# Shaping a nanobody against the kinase RsbW

The surface this nanobody covers on RsbW, a serine-protein kinase from Actinomycetota, includes a helical stretch, the strand that follows it, nearby loops and an acidic patch on another helix. All structures here are predictions, and every effect on binding is computed from them rather than measured.

Target sequence: MATGEVRLEVPAAPEFLRISRIMAAGVASRVGFTLDEVEDLRIAIDEVCFSLVGARGRTGTISLRYLLEDHQLSVEGTGRFSDGLGNEPVVSALSNQILAAVVDECELSAGAEGPQFRLVKRHRSA

Starting nanobody (VHH): QVQLVESGGGSVQAGGSLRLSCAASGYTDSIIAYAWFRQAPGKGDERVAVIATLIGKTNYADSVKGRFTISQDNAKNTVYLQMNSLKPEDTALYYCASMVQIGTGPWKYNWGQGTQVTVSS

Computed backbone of the complex, before any changes:
């Protein structure tokens, strides 16, 4: 039974956010997610990271925490930005529809340090 | 508020089929997805199927993929679960849920009461 935490901090730019997807896939494989579940998680990471940084990115960083638990993975993210554009995540109805189909829980909020998200994907042995 | 009423449960022999229905009423404009959950004796809840209401994207638990199909009739605010090739391990209380989001807040679930499905060998 693997439990633990992996932390990642990357610049809040599209070219660096791809690292967050790679990390998610690696961690999910460690806890036994199927290929379909890993792909669902990658889609979710893209949606929530986009909600924090937008299409062009922001000045600052995104800090992510990957929380490994028996049969589930939680991912929490916080943006710390210096561009003065506020802390509200940009959330579309389409993004919420996609997230609802691919993860079990999701929350986006404006935190004191910056916009933030939390998502949970659960895995059950086949 | 959203109210959910399930129907279609019952007893069936292994290999059989059942179709569950879930009718939603009340303030349904904020529903972004419907899901079917099940709780087997001695086990925790499992989300077996979900459908996003606007884009129609579905997702299934591996344990039911290929055997169960979720669908919706938005004109009737009704979601269905077609369960084929049933196995004794599918025996559970099945209940539907609507995922509601207002603004940018967290998703909130509204739950039905559930309908029992029993699969005998």

Numbering is sequential along each chain, with no antibody scheme applied. Edits are always in the binder, and each mutant is built from and compared with the reference, the best design so far.

## CDR3 and CDR2 along the helix and strand

The first mutant changes M to I at position 99 and I to G at position 102, both in CDR3. The starting design has no reliable placement on the target, so neither old residue has known contacts. The pair is predicted to be strongly beneficial and becomes the reference. Neither new residue touches the target consistently, so any effect on loop shape is conjecture.

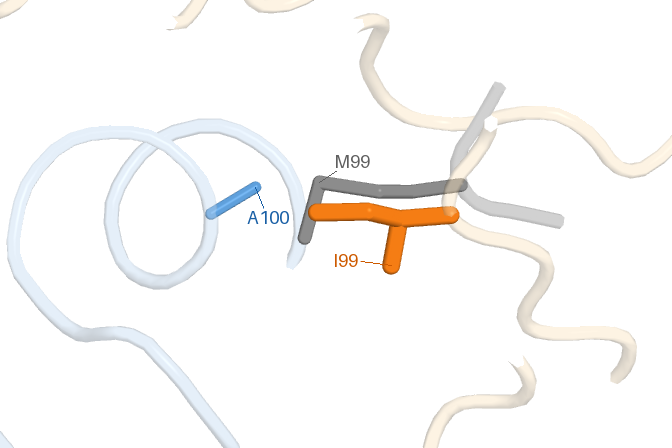
M to I at position 99 near target A100, with the old side chain gray, the new one orange and the target blue. Here and below, any dashes link polar atoms that lie close in one sampled model; the discussion ignores those that don't recur across predictions.

Next come L to N at position 54 in CDR2 and G to M at position 105 in CDR3. Binder L54 rests against target Q97 and hydrogen-bonds to it through its backbone, while binder G105 pairs backbones with target L108. The prediction is strongly deleterious, and the complex loses any dependable arrangement. Methionine may crowd the backbone pairing, though either edit could be responsible.

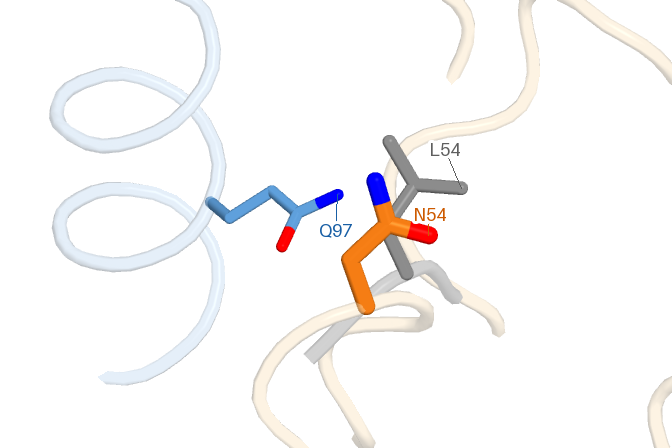
L to N at position 54, with target Q97.

The third mutant again takes L to N at position 54, beside target Q97, now with Q to Y at position 101, where glutamine grazes target N96. This is predicted to be neutral, and the reference stays. Binder N54 keeps both kinds of contact with target Q97, and binder Y101 leans on target N96. Asparagine's tolerance here casts suspicion on the earlier methionine at position 105.

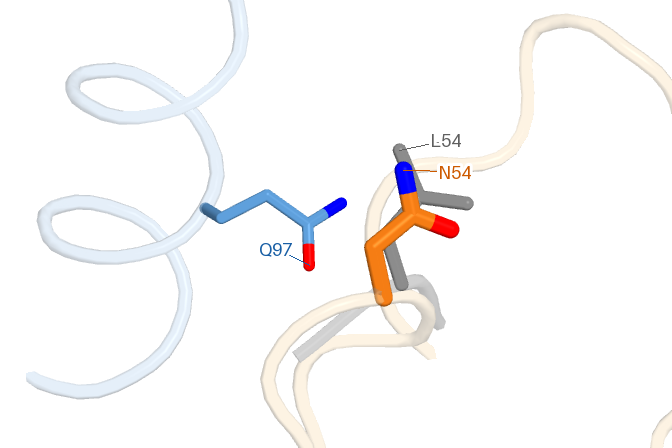
L to N at position 54 in the third mutant, with target Q97.

Two CDR3 edits follow: V to T at position 100 and W to M at position 107. The valine has no stable contact, whereas the tryptophan lies across target L99, A100 and V103 through C106, pairing backbones with C106. Together they are predicted to be beneficial and are carried forward. Binder T100 also lacks a stable contact, while binder M107 retains the pairing and touches target A100, E105 and C106. New hydrogen bonds join binder R47 to the backbone of target A100, and the backbone of binder G103 to target N96. Perhaps a slimmer side chain lets the loop settle differently.

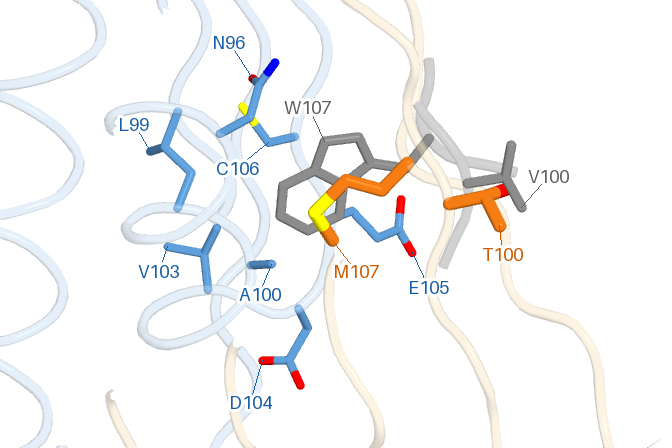
W to M at position 107 and V to T at position 100, with target N96, L99, A100 and V103 through C106.

## The helix face and its neighbors

In CDR2, the fifth mutant combines T to D at position 53 with N to Q at position 59. The threonine hydrogen-bonds to target Q97 through both backbone and side chain. The asparagine bonds to target D40 and the backbone of target A101. A strongly deleterious effect is predicted, with no trustworthy placement remaining. Either edit could upset these distance-sensitive bonds.

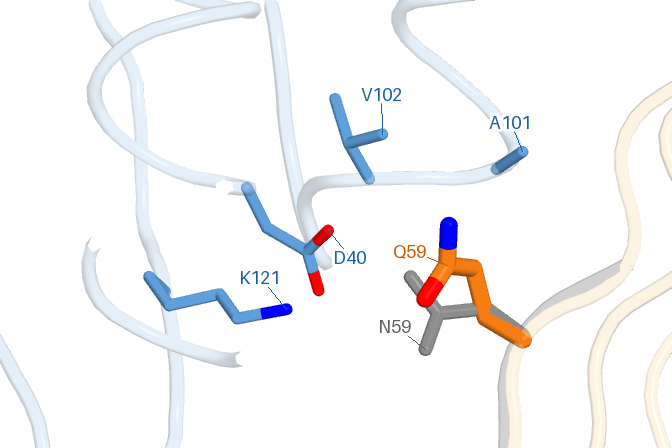
N to Q at position 59, overlaid on the reference's pose, with target D40, A101, V102 and K121.

The sixth makes I to L at position 32 in CDR1 and P to K at position 106 in CDR3. Binder I32 touches target N96 and A100 and bonds through its backbone to target Q97, while binder P106 sits against target E107. The pair is predicted to be strongly deleterious and leaves no reliable complex. Lysine might seem suited to a neighboring glutamate, but losing proline's rigidity may cost more. The leucine's share is unknown.

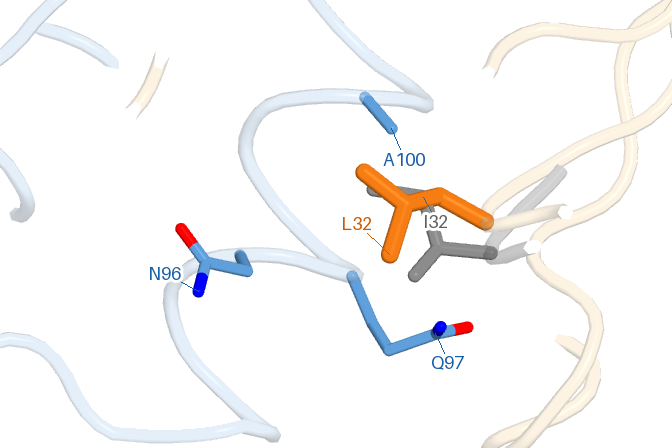
I to L at position 32, with target N96, Q97 and A100.

Then come G to T at position 105, where glycine pairs with target L108, and Y to F at position 109, where tyrosine hydrogen-bonds to the backbone of target D104. The predicted result is strongly deleterious, again without a dependable placement. Phenylalanine lacks the bonding hydroxyl, and threonine adds a branched side chain at a backbone pairing, so both are plausible causes.

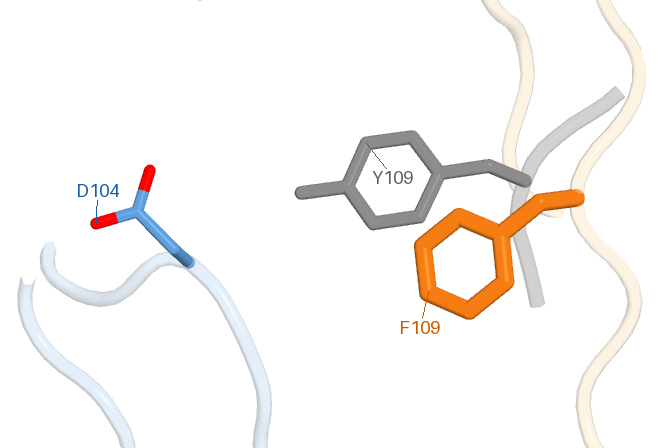
Y to F at position 109, overlaid on the reference's pose, with target D104.

The eighth mutant has a single edit, I to D at position 32, replacing the residue that meets target N96, Q97 and A100. It is predicted to be beneficial and becomes the reference. Aspartate keeps the contact with target N96 and the backbone bond to target Q97, while binder A33 takes over at target A100 and binder Q101 reaches target C106. Binder N59 loses its bond to target A101. Binder D62 loses a bond to target T34 but escapes the like charge of target E37, even as binder R47 nears target K121. Amid these trade-offs, a polar side chain may simply suit the neighboring amides.

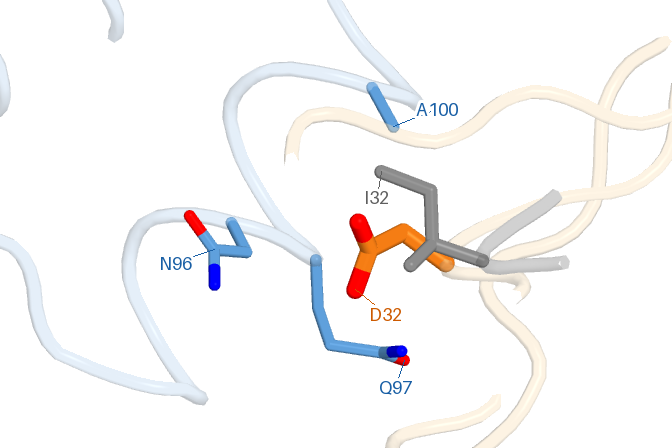
I to D at position 32, with target N96, Q97 and A100.

## The CDR3 turn

Here the edits are G to Y at position 103 and M to G at position 107. Binder G103 bonds through its backbone to target N96, and binder M107 touches target E105 and pairs with C106. This mutant is predicted to be strongly deleterious, and no reliable complex emerges. Tyrosine may crowd the turn, or glycine may leave the paired strand too flexible.

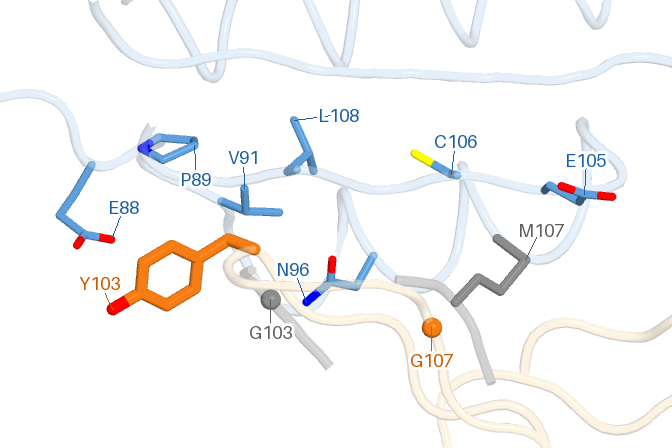
M to G at position 107 and G to Y at position 103, with target P89, N96, E105 and C106.

The tenth mutant pairs G to E at position 102, where glycine brushes target N96, with T to P at position 104, where threonine rests on target P89. The prediction comes out strongly deleterious. Glutamate finds no stable partner, and proline meets target E88 instead. The backbone bond to target N96 passes from binder G103 to binder Q101, suggesting a reshaped turn.

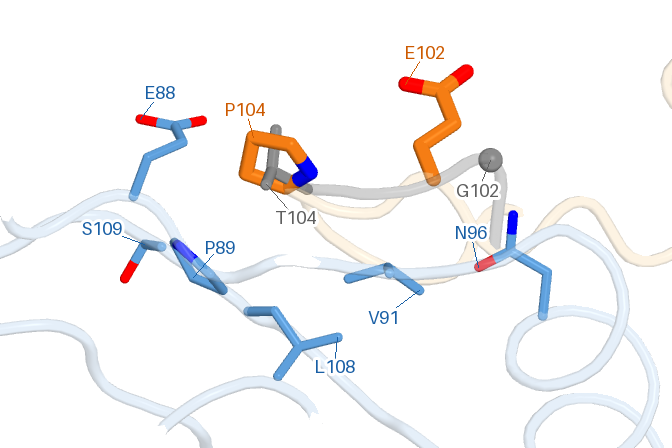
T to P at position 104 and G to E at position 102, with target E88, P89 and N96.

## The acidic patch, helix and strand edge

The eleventh changes Y to F at position 34 in CDR1 and N to R at position 59. The tyrosine has no stable target contact, and the asparagine hydrogen-bonds to target D40. The combination is predicted to be beneficial, and both edits are kept. Binder F34 likewise makes no stable contact, while binder R59 lies against target D40 and forms a salt bridge. Charge complementarity is a likely explanation, though the arginine is never tested alone.

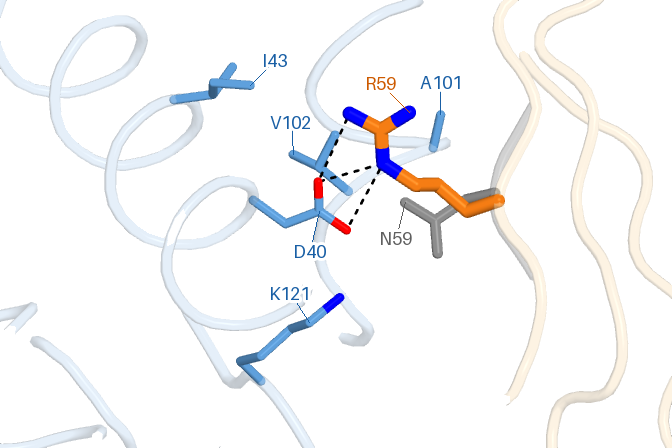
N to R at position 59, with target D40, I43, A101 and V102.

Next are I to Y at position 55 in CDR2 and G to L at position 105. Binder I55 touches target L94 and Q97, bonding to Q97 through its backbone, and binder G105 still pairs with target L108. These edits are predicted to be strongly deleterious. Tyrosine keeps the old contacts and adds target I98, but leucine loses the pairing and only skims target C106 through L108. This fits a lack of room at position 105.

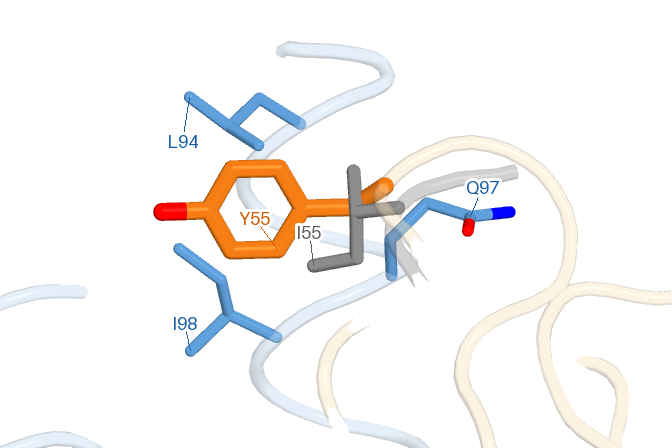
I to Y at position 55, with target L94, Q97 and I98.

The thirteenth mutant revisits T to D at position 53, which bonds to target Q97, alongside R to S at position 59, which bridges to target D40. A strongly deleterious change is predicted. Aspartate has no stable contact, serine only grazes target A101, and binder D32 and I55 lose their backbone bonds to target Q97. Binder K57 takes up the bridge to target D40, apparently not enough to offset the disrupted network.

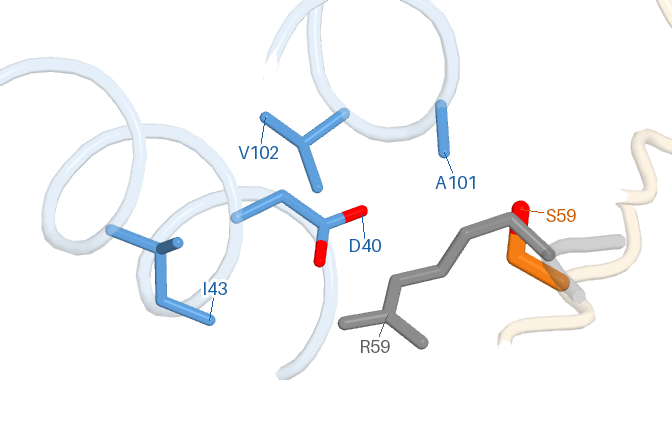
R to S at position 59, with target D40, I43, A101 and V102.

Another mutant makes I to T at position 55, against target L94 and Q97, and G to Y at position 102, in light contact with target N96. Its predicted effect is strongly deleterious. Threonine only skims its neighbors and loses the backbone bond, while tyrosine gains no firmer hold. The bond to target N96 again shifts from binder G103 to Q101. Reduced hydrophobic contact and an altered turn may both contribute.

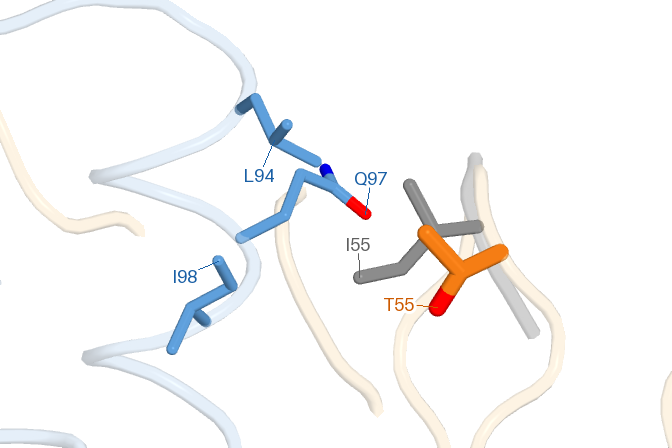
I to T at position 55, with target L94, Q97 and I98.

The fifteenth changes only Y to W at position 109, where tyrosine bonds to the backbone of target D104. This is predicted to be strongly deleterious. Tryptophan keeps that hydrogen bond, so the contacts do not explain the drop.

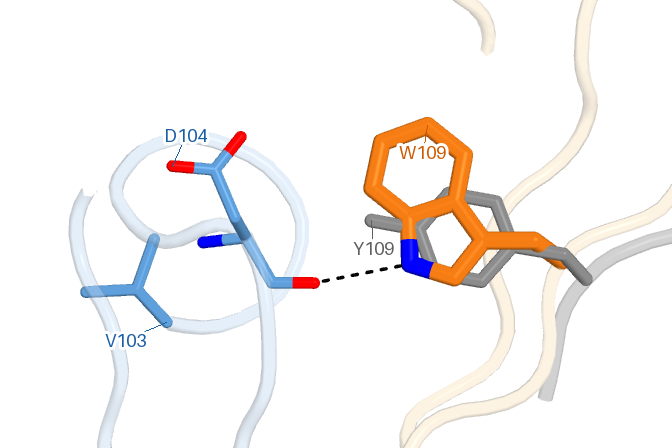
Y to W at position 109, with target V103 and D104.

## The whole interface

The best design is the eleventh mutant, carrying D32, F34, R59, I99, T100, G102 and M107. It has a confidently modelled interface and is predicted to be a large improvement on the start.

Final sequence: QVQLVESGGGSVQAGGSLRLSCAASGYTDSIDAFAWFRQAPGKGDERVAVIATLIGKTRYADSVKGRFTISQDNAKNTVYLQMNSLKPEDTALYYCASITQGGTGPMKYNWGQGTQVTVSS

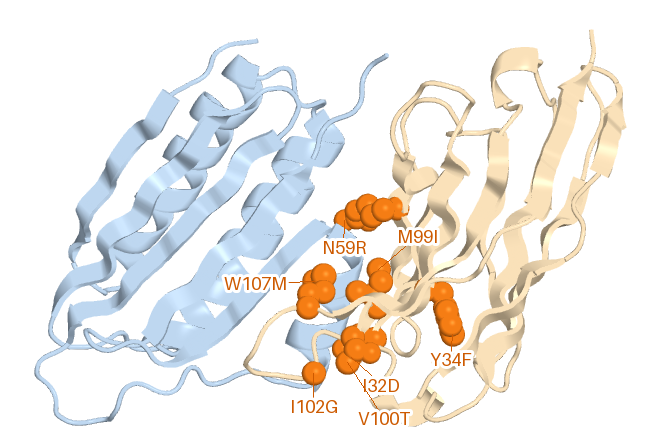
The final complex, with the target pale blue, the binder pale orange and side chains that differ from the start as orange spheres.

The predictions favor a binder that surrounds target Q97 with hydrogen bonds, from the backbones of binder positions 32 and 53 to 55 and the small polar side chains of D32 and T53. Hydrophobic binder residues cover the rest of the helix: I55 on target L94, A33 and I99 on target A100, and V50 on target A101. Positive charge suits the acidic patch, with binder R59 meeting target D40 and binder K65 meeting target D36.

Along the strand, the predictions favor backbone pairing from binder G105 and M107, with P106 between them and Y109 bonding to target D104. Binder positions 54 and 101 appear more forgiving. The clearest edit to avoid is tryptophan at binder position 109. Aspartate at 53 and replacements for the glycines at 102, 103 and 105 also look unfavorable, though each appears only alongside another edit.